Replacing side chains in a minibinder for a Caulobacter response regulator

The starting design is a 70-residue minibinder that lays its first two helices against a mostly helical face of its target, a response regulator receiver protein from Caulobacter. All structures and binding outcomes here come from computation, not measurement.

Target sequence: MSQAPPVRAPRVLVLDQDAAVRQALCFSLGLEGYGVEPFGDAESFVNRLQAGGVDAVIIGHAPPAIAGPPMAKAARYAGDDIAILMTATHPAADLRRAARRDGVSLIEKPLMGDALPQALEAALRGVVDAQRPGLDR

Starting design: MSEEEESVRLVMEIFELLEKLAARMRPGDEDRIREIKRMAFTTLRLLFLPPEIRIRSLIDFRDYLRRQVR

Predicted complex (target, then binder):
Amino acid sequence: MSQAPPVRAPRVLVLDQDAAVRQALCFSLGLEGYGVEPFGDAESFVNRLQAGGVDAVIIGHAPPAIAGPPMAKAARYAGDDIAILMTATHPAADLRRAARRDGVSLIEKPLMGDALPQALEAALRGVVDAQRPGLDR
Amino acid sequence: MSEEEESVRLVMEIFELLEKLAARMRPGDEDRIREIKRMAFTTLRLLFLPPEIRIRSLIDFRDYLRRQVR
């Protein structure tokens, strides 16, 4: 374990159809030290994923405009080391089961207090610790 | 079921087929891994097609992949 490389701000993509949510997350997560890039549509989000250099994604599940599961798959195929979070209002049981199966951190809207920043930090830490038995909760 | 819902179901079915193809790969086959990733993003590109050709294109690609799986 040699000298640690220079630390850079984690790059976080935010996909949400609501401009107010995108602006609020850019501001609040920016204060936490994240490099946030907002997206209002799925195609621009997928194009950005393919360019690489992404550490985490936050996907606002809101069908039909944004279908979260395909976007979570896009992130998974873009990189094994990308932390995947999804937000949803009243997520159905099958969405919750799919998130658990696919290693997606699901956060229920409305986004209260520090829930999303804490989930993001935990998800990023979980990617680093992926080889540990019984993965940290 | 709406066209959007059907398109998403087809995309997720295609991802399941891609997972089956990936399971057949030998560990460390980087060329095959890159090919699977390319097909995954092709699937997403098909989801973004105009509605009048989207479902047909997704069905055609799913059927192609079904033949590759068996």

Along the binder's first helix, Glu4 rests on target Pro64, while Val8, Val11 and Met12 gather around target Pro70. Binder Phe15 lies against target Lys73 and Tyr77, and binder Glu19 forms a salt bridge with that lysine. From the second helix, Ala40, Phe41, Leu44 and Phe48 cover a largely nonpolar surface that includes target Val46, Ala74 and Tyr77. Each candidate is made from the working design, the best so far, and compared with it.

What happens when binder Leu47, in the second helix, is changed to Tyr?

Result: The candidate is predicted to bind much more tightly and becomes the working design. Leucine only grazes target Pro70, whereas tyrosine settles against target Met71. A broad aromatic ring suits methionine's flexible, sulfur-containing side chain, which may explain the gain even though some contacts lapse, including a hydrogen bond from binder Arg45 to target Gln50.

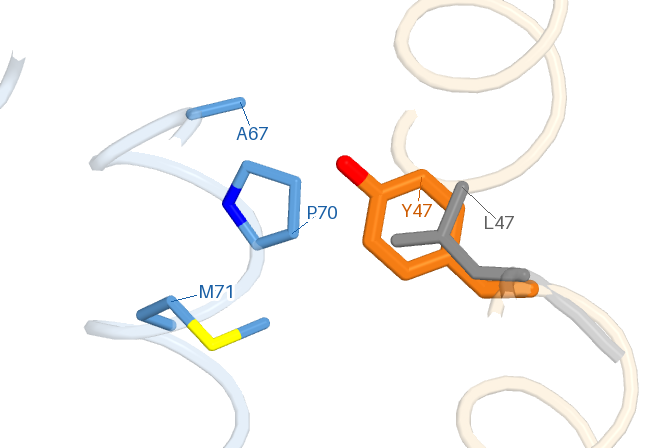
Binder Leu47 to Tyr beside target Ala67, Pro70 and Met71, with the old side chain gray, the new one orange and target residues blue. The close-ups each come from a single predicted structure, whose polar contacts are dashed; only those that persist from model to model count as bonds in the text.

How does the design respond to changing Lys37 to Ile in its second helix?

Result: Predicted binding is greatly reduced, so lysine stays. Lys37 sits at the fringe of target Tyr77, but with isoleucine the binder docks differently, placing that residue against target Ser28, Leu31 and Glu32. Trading a charge for a greasy side chain may favor this other, poorer arrangement.

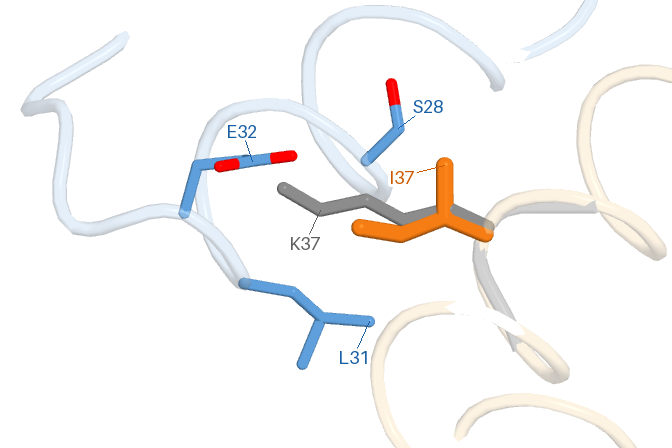
Binder Lys37 to Ile near target Ser28, Leu31 and Glu32, with the old binder laid onto the new pose.

What follows from changing binder Glu19 to His, Ala40 to Leu and Tyr47 to Gln together?

Result: There is a large predicted loss, and none is kept. The original residues meet target Lys73, Tyr77 and Met71, respectively, but the candidate cannot be placed reliably on the target. A lost charge pair, crowding at Tyr77 or the missing aromatic ring could each contribute.

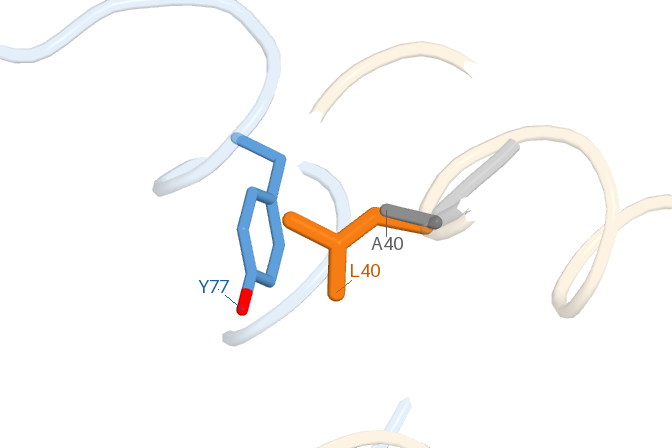
Binder Ala40 to Leu beside target Tyr77, with the candidate laid onto the earlier pose.

Does changing Glu4 to Gln, early in the binder's first helix, make a difference?

Result: This candidate is predicted to bind far more weakly and is dropped. Both side chains lie against target Pro64, although the binder shifts. Glutamine has a similar shape without the negative charge, so charge may matter, but the proline contact does not explain why.

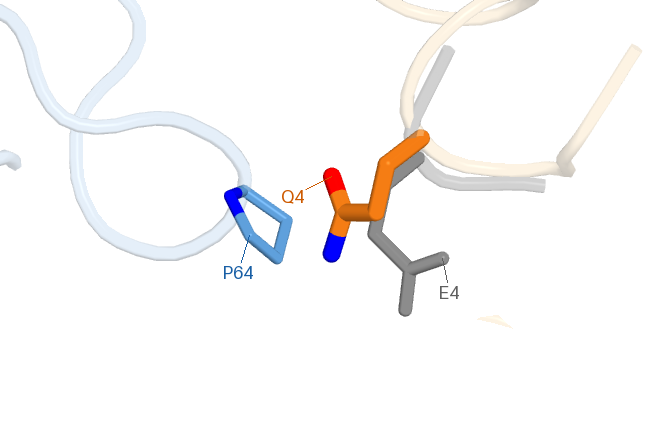
Binder Glu4 to Gln beside target Pro64.

What about changing binder Glu4 to Asp, along with Leu49 to Ala and Arg70 to Ala?

Result: Predicted binding is essentially unchanged, and the working design stands. Aspartate retains the contact with target Pro64 and the negative charge, consistent with a preference for an acid here. The other positions lie in loops and make no lasting target contact before or after.

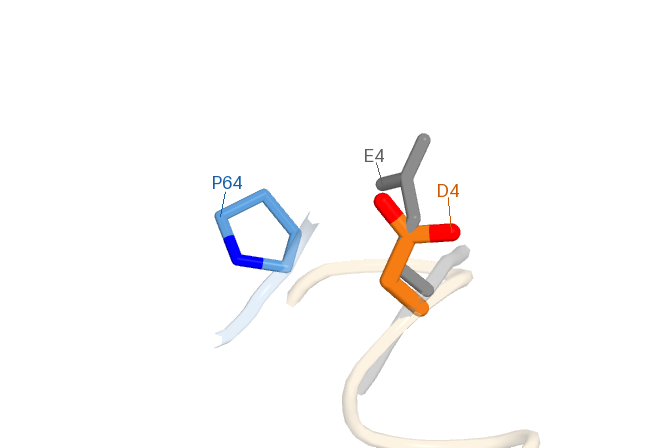
Binder Glu4 to Asp beside target Pro64.

What is the effect of changing Phe41 to His in the binder's second helix?

Result: A large predicted loss rules out this replacement. Phenylalanine spans target Val46, Gln50, Tyr77 and Ala78, while the histidine candidate finds no dependable placement. The smaller, more polar ring is probably a poor cover for this mostly nonpolar patch.

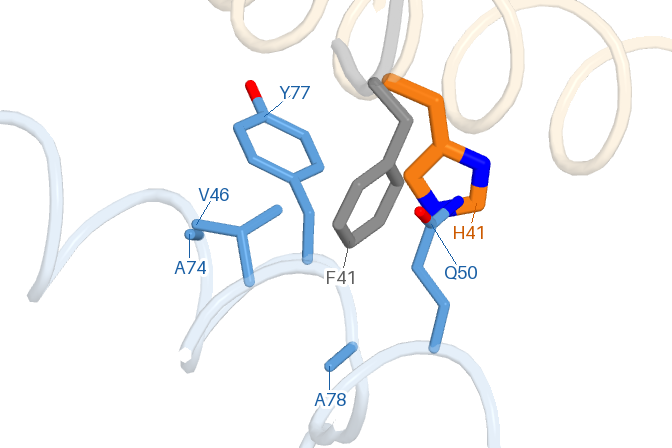
Binder Phe41 to His, laid onto the earlier pose, among target Val46, Gln50, Ala74, Tyr77 and Ala78.

In the binder's first helix, how does Phe15 to Met fare?

Result: The candidate is predicted to bind more weakly, so phenylalanine remains. Either residue touches target Lys73 and Tyr77. With the same partners involved, the difference may lie in fit, as a rigid, flat ring offers a broader surface than a flexible chain.

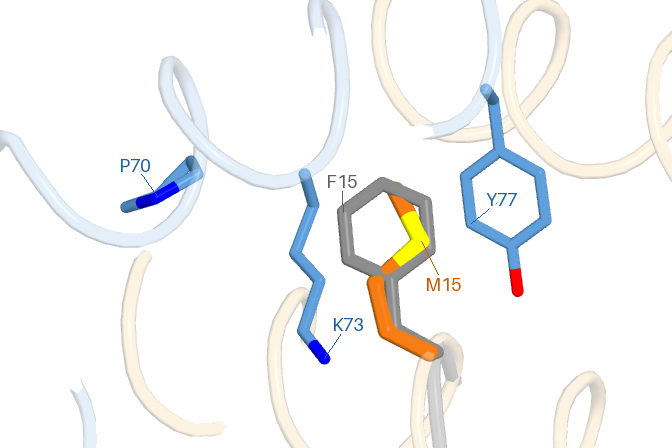
Binder Phe15 to Met near target Pro70, Lys73 and Tyr77.

One turn along that helix, what comes of changing Glu19 to Asp?

Result: Predicted binding is improved, and Asp19 joins the working design. The shorter acid keeps the salt bridge to target Lys73 and adds a hydrogen bond to target Tyr77. That tyrosine also gains a hydrogen bond with the backbone of binder Phe15 and contact with binder Ile36, suggesting that it nestles more snugly between the helices.

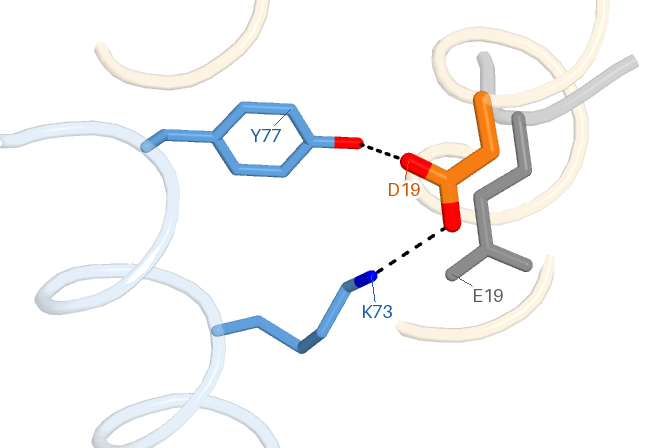
Binder Glu19 to Asp with target Lys73 and Tyr77.

What if binder Glu4 to Val, Val11 to Leu and Phe15 to Tyr are combined?

Result: Predicted binding is sharply reduced, and all are discarded. The original residues rest on target Pro64, Pro70 and the Lys73 and Tyr77 pair, respectively, and no trustworthy bound arrangement emerges after the change. Losing the acid would fit the earlier glutamine result, but added bulk at the other positions could also be responsible.

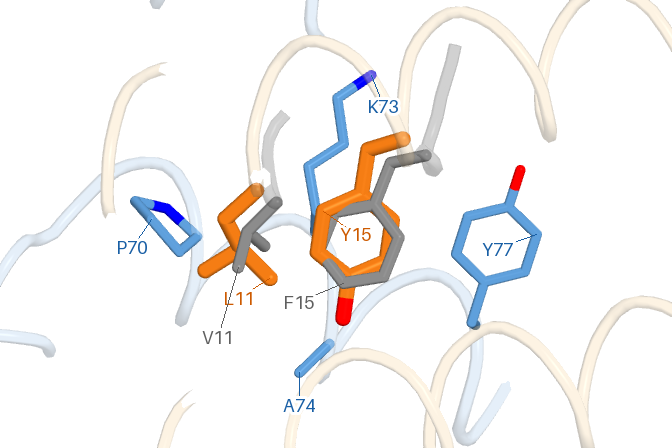
Binder Phe15 to Tyr and Val11 to Leu near target Pro70, Lys73, Ala74 and Tyr77.

What does Asp31 to Glu do in the binder's second helix?

Result: There is no appreciable predicted gain or loss, and aspartate stays. Neither acid engages the target steadily, so the extra length probably has nothing to act on.

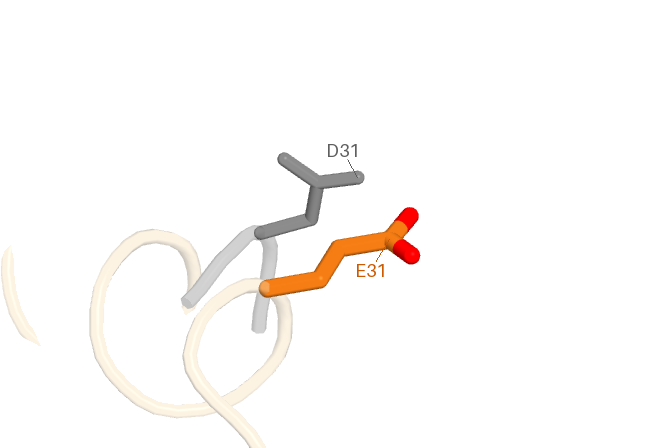
Binder Asp31 to Glu, with no target residue close enough to draw.

And how does Glu16 to Asp fare in the binder's first helix?

Result: Predicted binding holds about level, and the replacement is not kept. The same shortening helps at binder position 19, but here neither side chain has a consistent partner on the target.

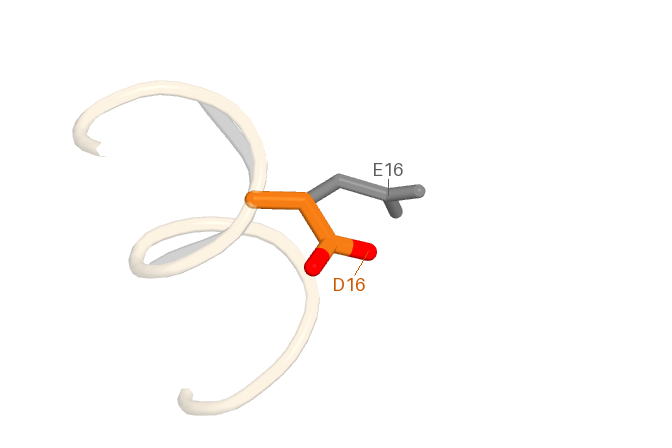
Binder Glu16 to Asp, with no target residue near enough to show.

What happens with binder Lys20 to Gln, Ile33 to Arg and Leu44 to Met in one candidate?

Result: The combination brings a predicted gain and becomes the working design. Leu44 touches target Val46 and Ala74, and the longer methionine also reaches target Pro70 and Met71. Binder position 20 stays clear of the target, while Arg33 newly brushes target Asp80.

Elsewhere, target Tyr77 now hydrogen bonds with the backbone of binder Leu18 and Asp19 instead of Phe15, and loses contact with binder Phe41. Binder Lys37 gains a hydrogen bond to the backbone of target Ala78. Fuller packing by Met44 is a plausible cause of the gain, but no replacement can be credited alone.

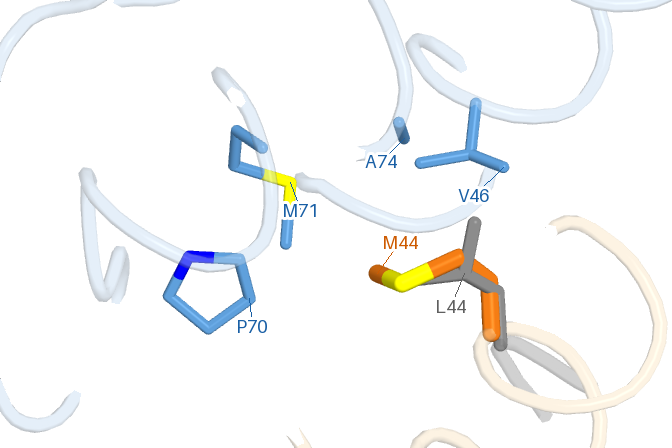
Binder Leu44 to Met among target Val46, Pro70, Met71 and Ala74.

How does the design respond to binder Phe41 to Tyr?

Result: It is predicted to bind about as tightly as before, so Phe41 is retained. Tyrosine still covers target Val46 and Gln50, giving up target Ala78 while hydrogen bonding to target Asn47. Binder Lys37 also leaves Ala78, for the backbone of target Tyr77 and a salt bridge with target Asp80. These exchanges may cancel, and tyrosine preserves the six-membered ring that histidine lacks.

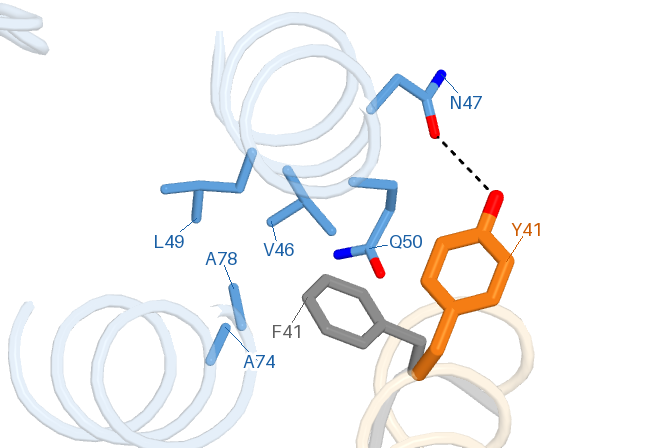
Binder Phe41 to Tyr among target Val46, Asn47, Leu49, Gln50, Ala74 and Ala78.

What comes of changing Arg33 to Lys in the binder's second helix?

Result: Predicted binding is effectively unchanged, and arginine stays. Lysine turns a glancing contact with target Asp80 into a salt bridge. Such pairs at an interface's edge often add little because water competes for both charges, which may be the case here.

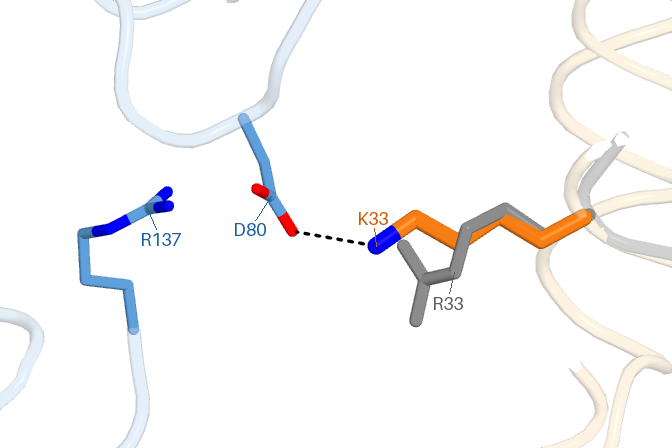
Binder Arg33 to Lys near target Asp80 and Arg137.

What is the effect of binder Met44 to Ala?

Result: The predicted loss is large, and methionine is kept. Alanine reaches only target Val46, abandoning target Pro70, Met71 and Ala74. It probably leaves a hollow that new hydrogen bonds from binder Arg45 to target Asn47 and Gln50 cannot make up for.

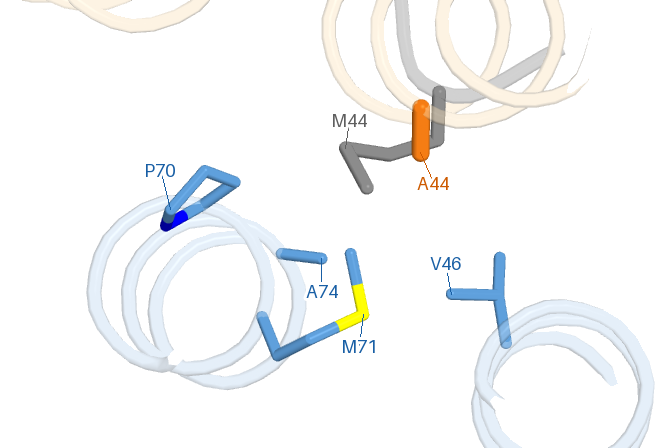
Binder Met44 to Ala with target Val46, Pro70, Met71 and Ala74.

At the same position, how does Met44 to Glu compare?

Result: This candidate is also predicted to bind far more weakly than the working design and is set aside. Glutamate touches target Val46 and Ala74 but misses Pro70 and Met71. Binder Lys37 loses target Ala78, and binder Phe41 loses target Val46. Length alone appears insufficient, likely because burying a charge among nonpolar groups is costly.

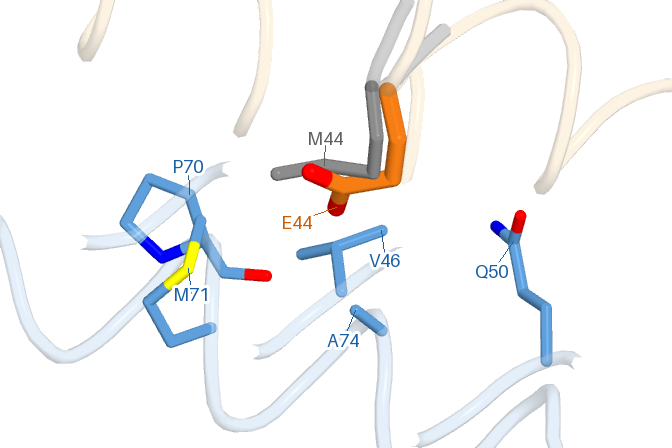
Binder Met44 to Glu with target Val46, Gln50, Pro70, Met71 and Ala74.

What follows from changing Phe48 to Ser at the end of the binder's second helix?

Result: Predicted binding is reduced, so the ring stays. Phenylalanine lies across target Ala42, Glu43, Val46 and Met71, whereas serine scarcely reaches Glu43. Lost surface coverage is the likely reason.

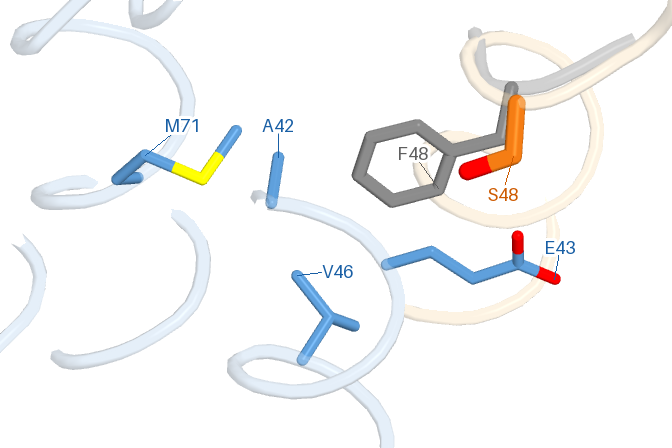
Binder Phe48 to Ser near target Ala42, Glu43, Val46 and Met71.

The best design overall carries Leu47 to Tyr, Glu19 to Asp, Lys20 to Gln, Ile33 to Arg and Leu44 to Met. It is predicted to bind much more tightly than the starting design, and its interface is modelled with confidence.

Final design: MSEEEESVRLVMEIFELLDQLAARMRPGDEDRRREIKRMAFTTMRLYFLPPEIRIRSLIDFRDYLRRQVR

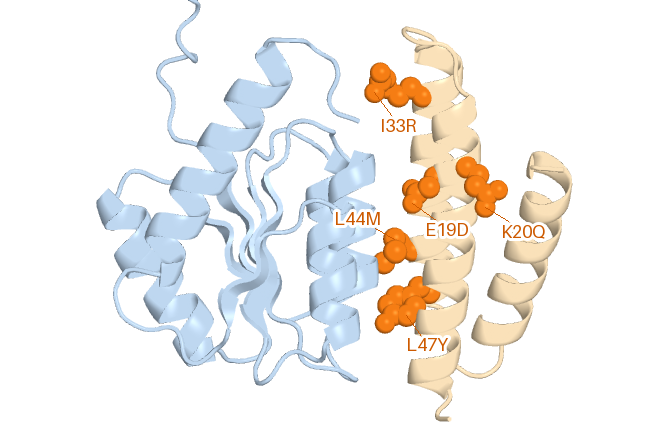
The whole final complex, with the target pale blue, the binder pale orange and side chains that differ from the start as orange spheres.

For this target, the predictions favor large nonpolar or aromatic side chains along the binder's second helix: Phe or Tyr at 41, Met at 44, Tyr at 47 and Phe at 48, together covering the surface around target Val46, Pro70, Met71 and Ala74. On the first helix, they favor Phe15 and a short acid at 19 to hold target Lys73 and Tyr77. Toward the edges, they favor keeping an acid at binder position 4 and lysine at 37.

The replacements to avoid in the binder are a small or charged residue at 44, histidine at 41, isoleucine at 37, glutamine at 4, and loss of the ring at 15 or 48. Conservative changes away from the interface, or an extra salt bridge at its rim, make little predicted difference.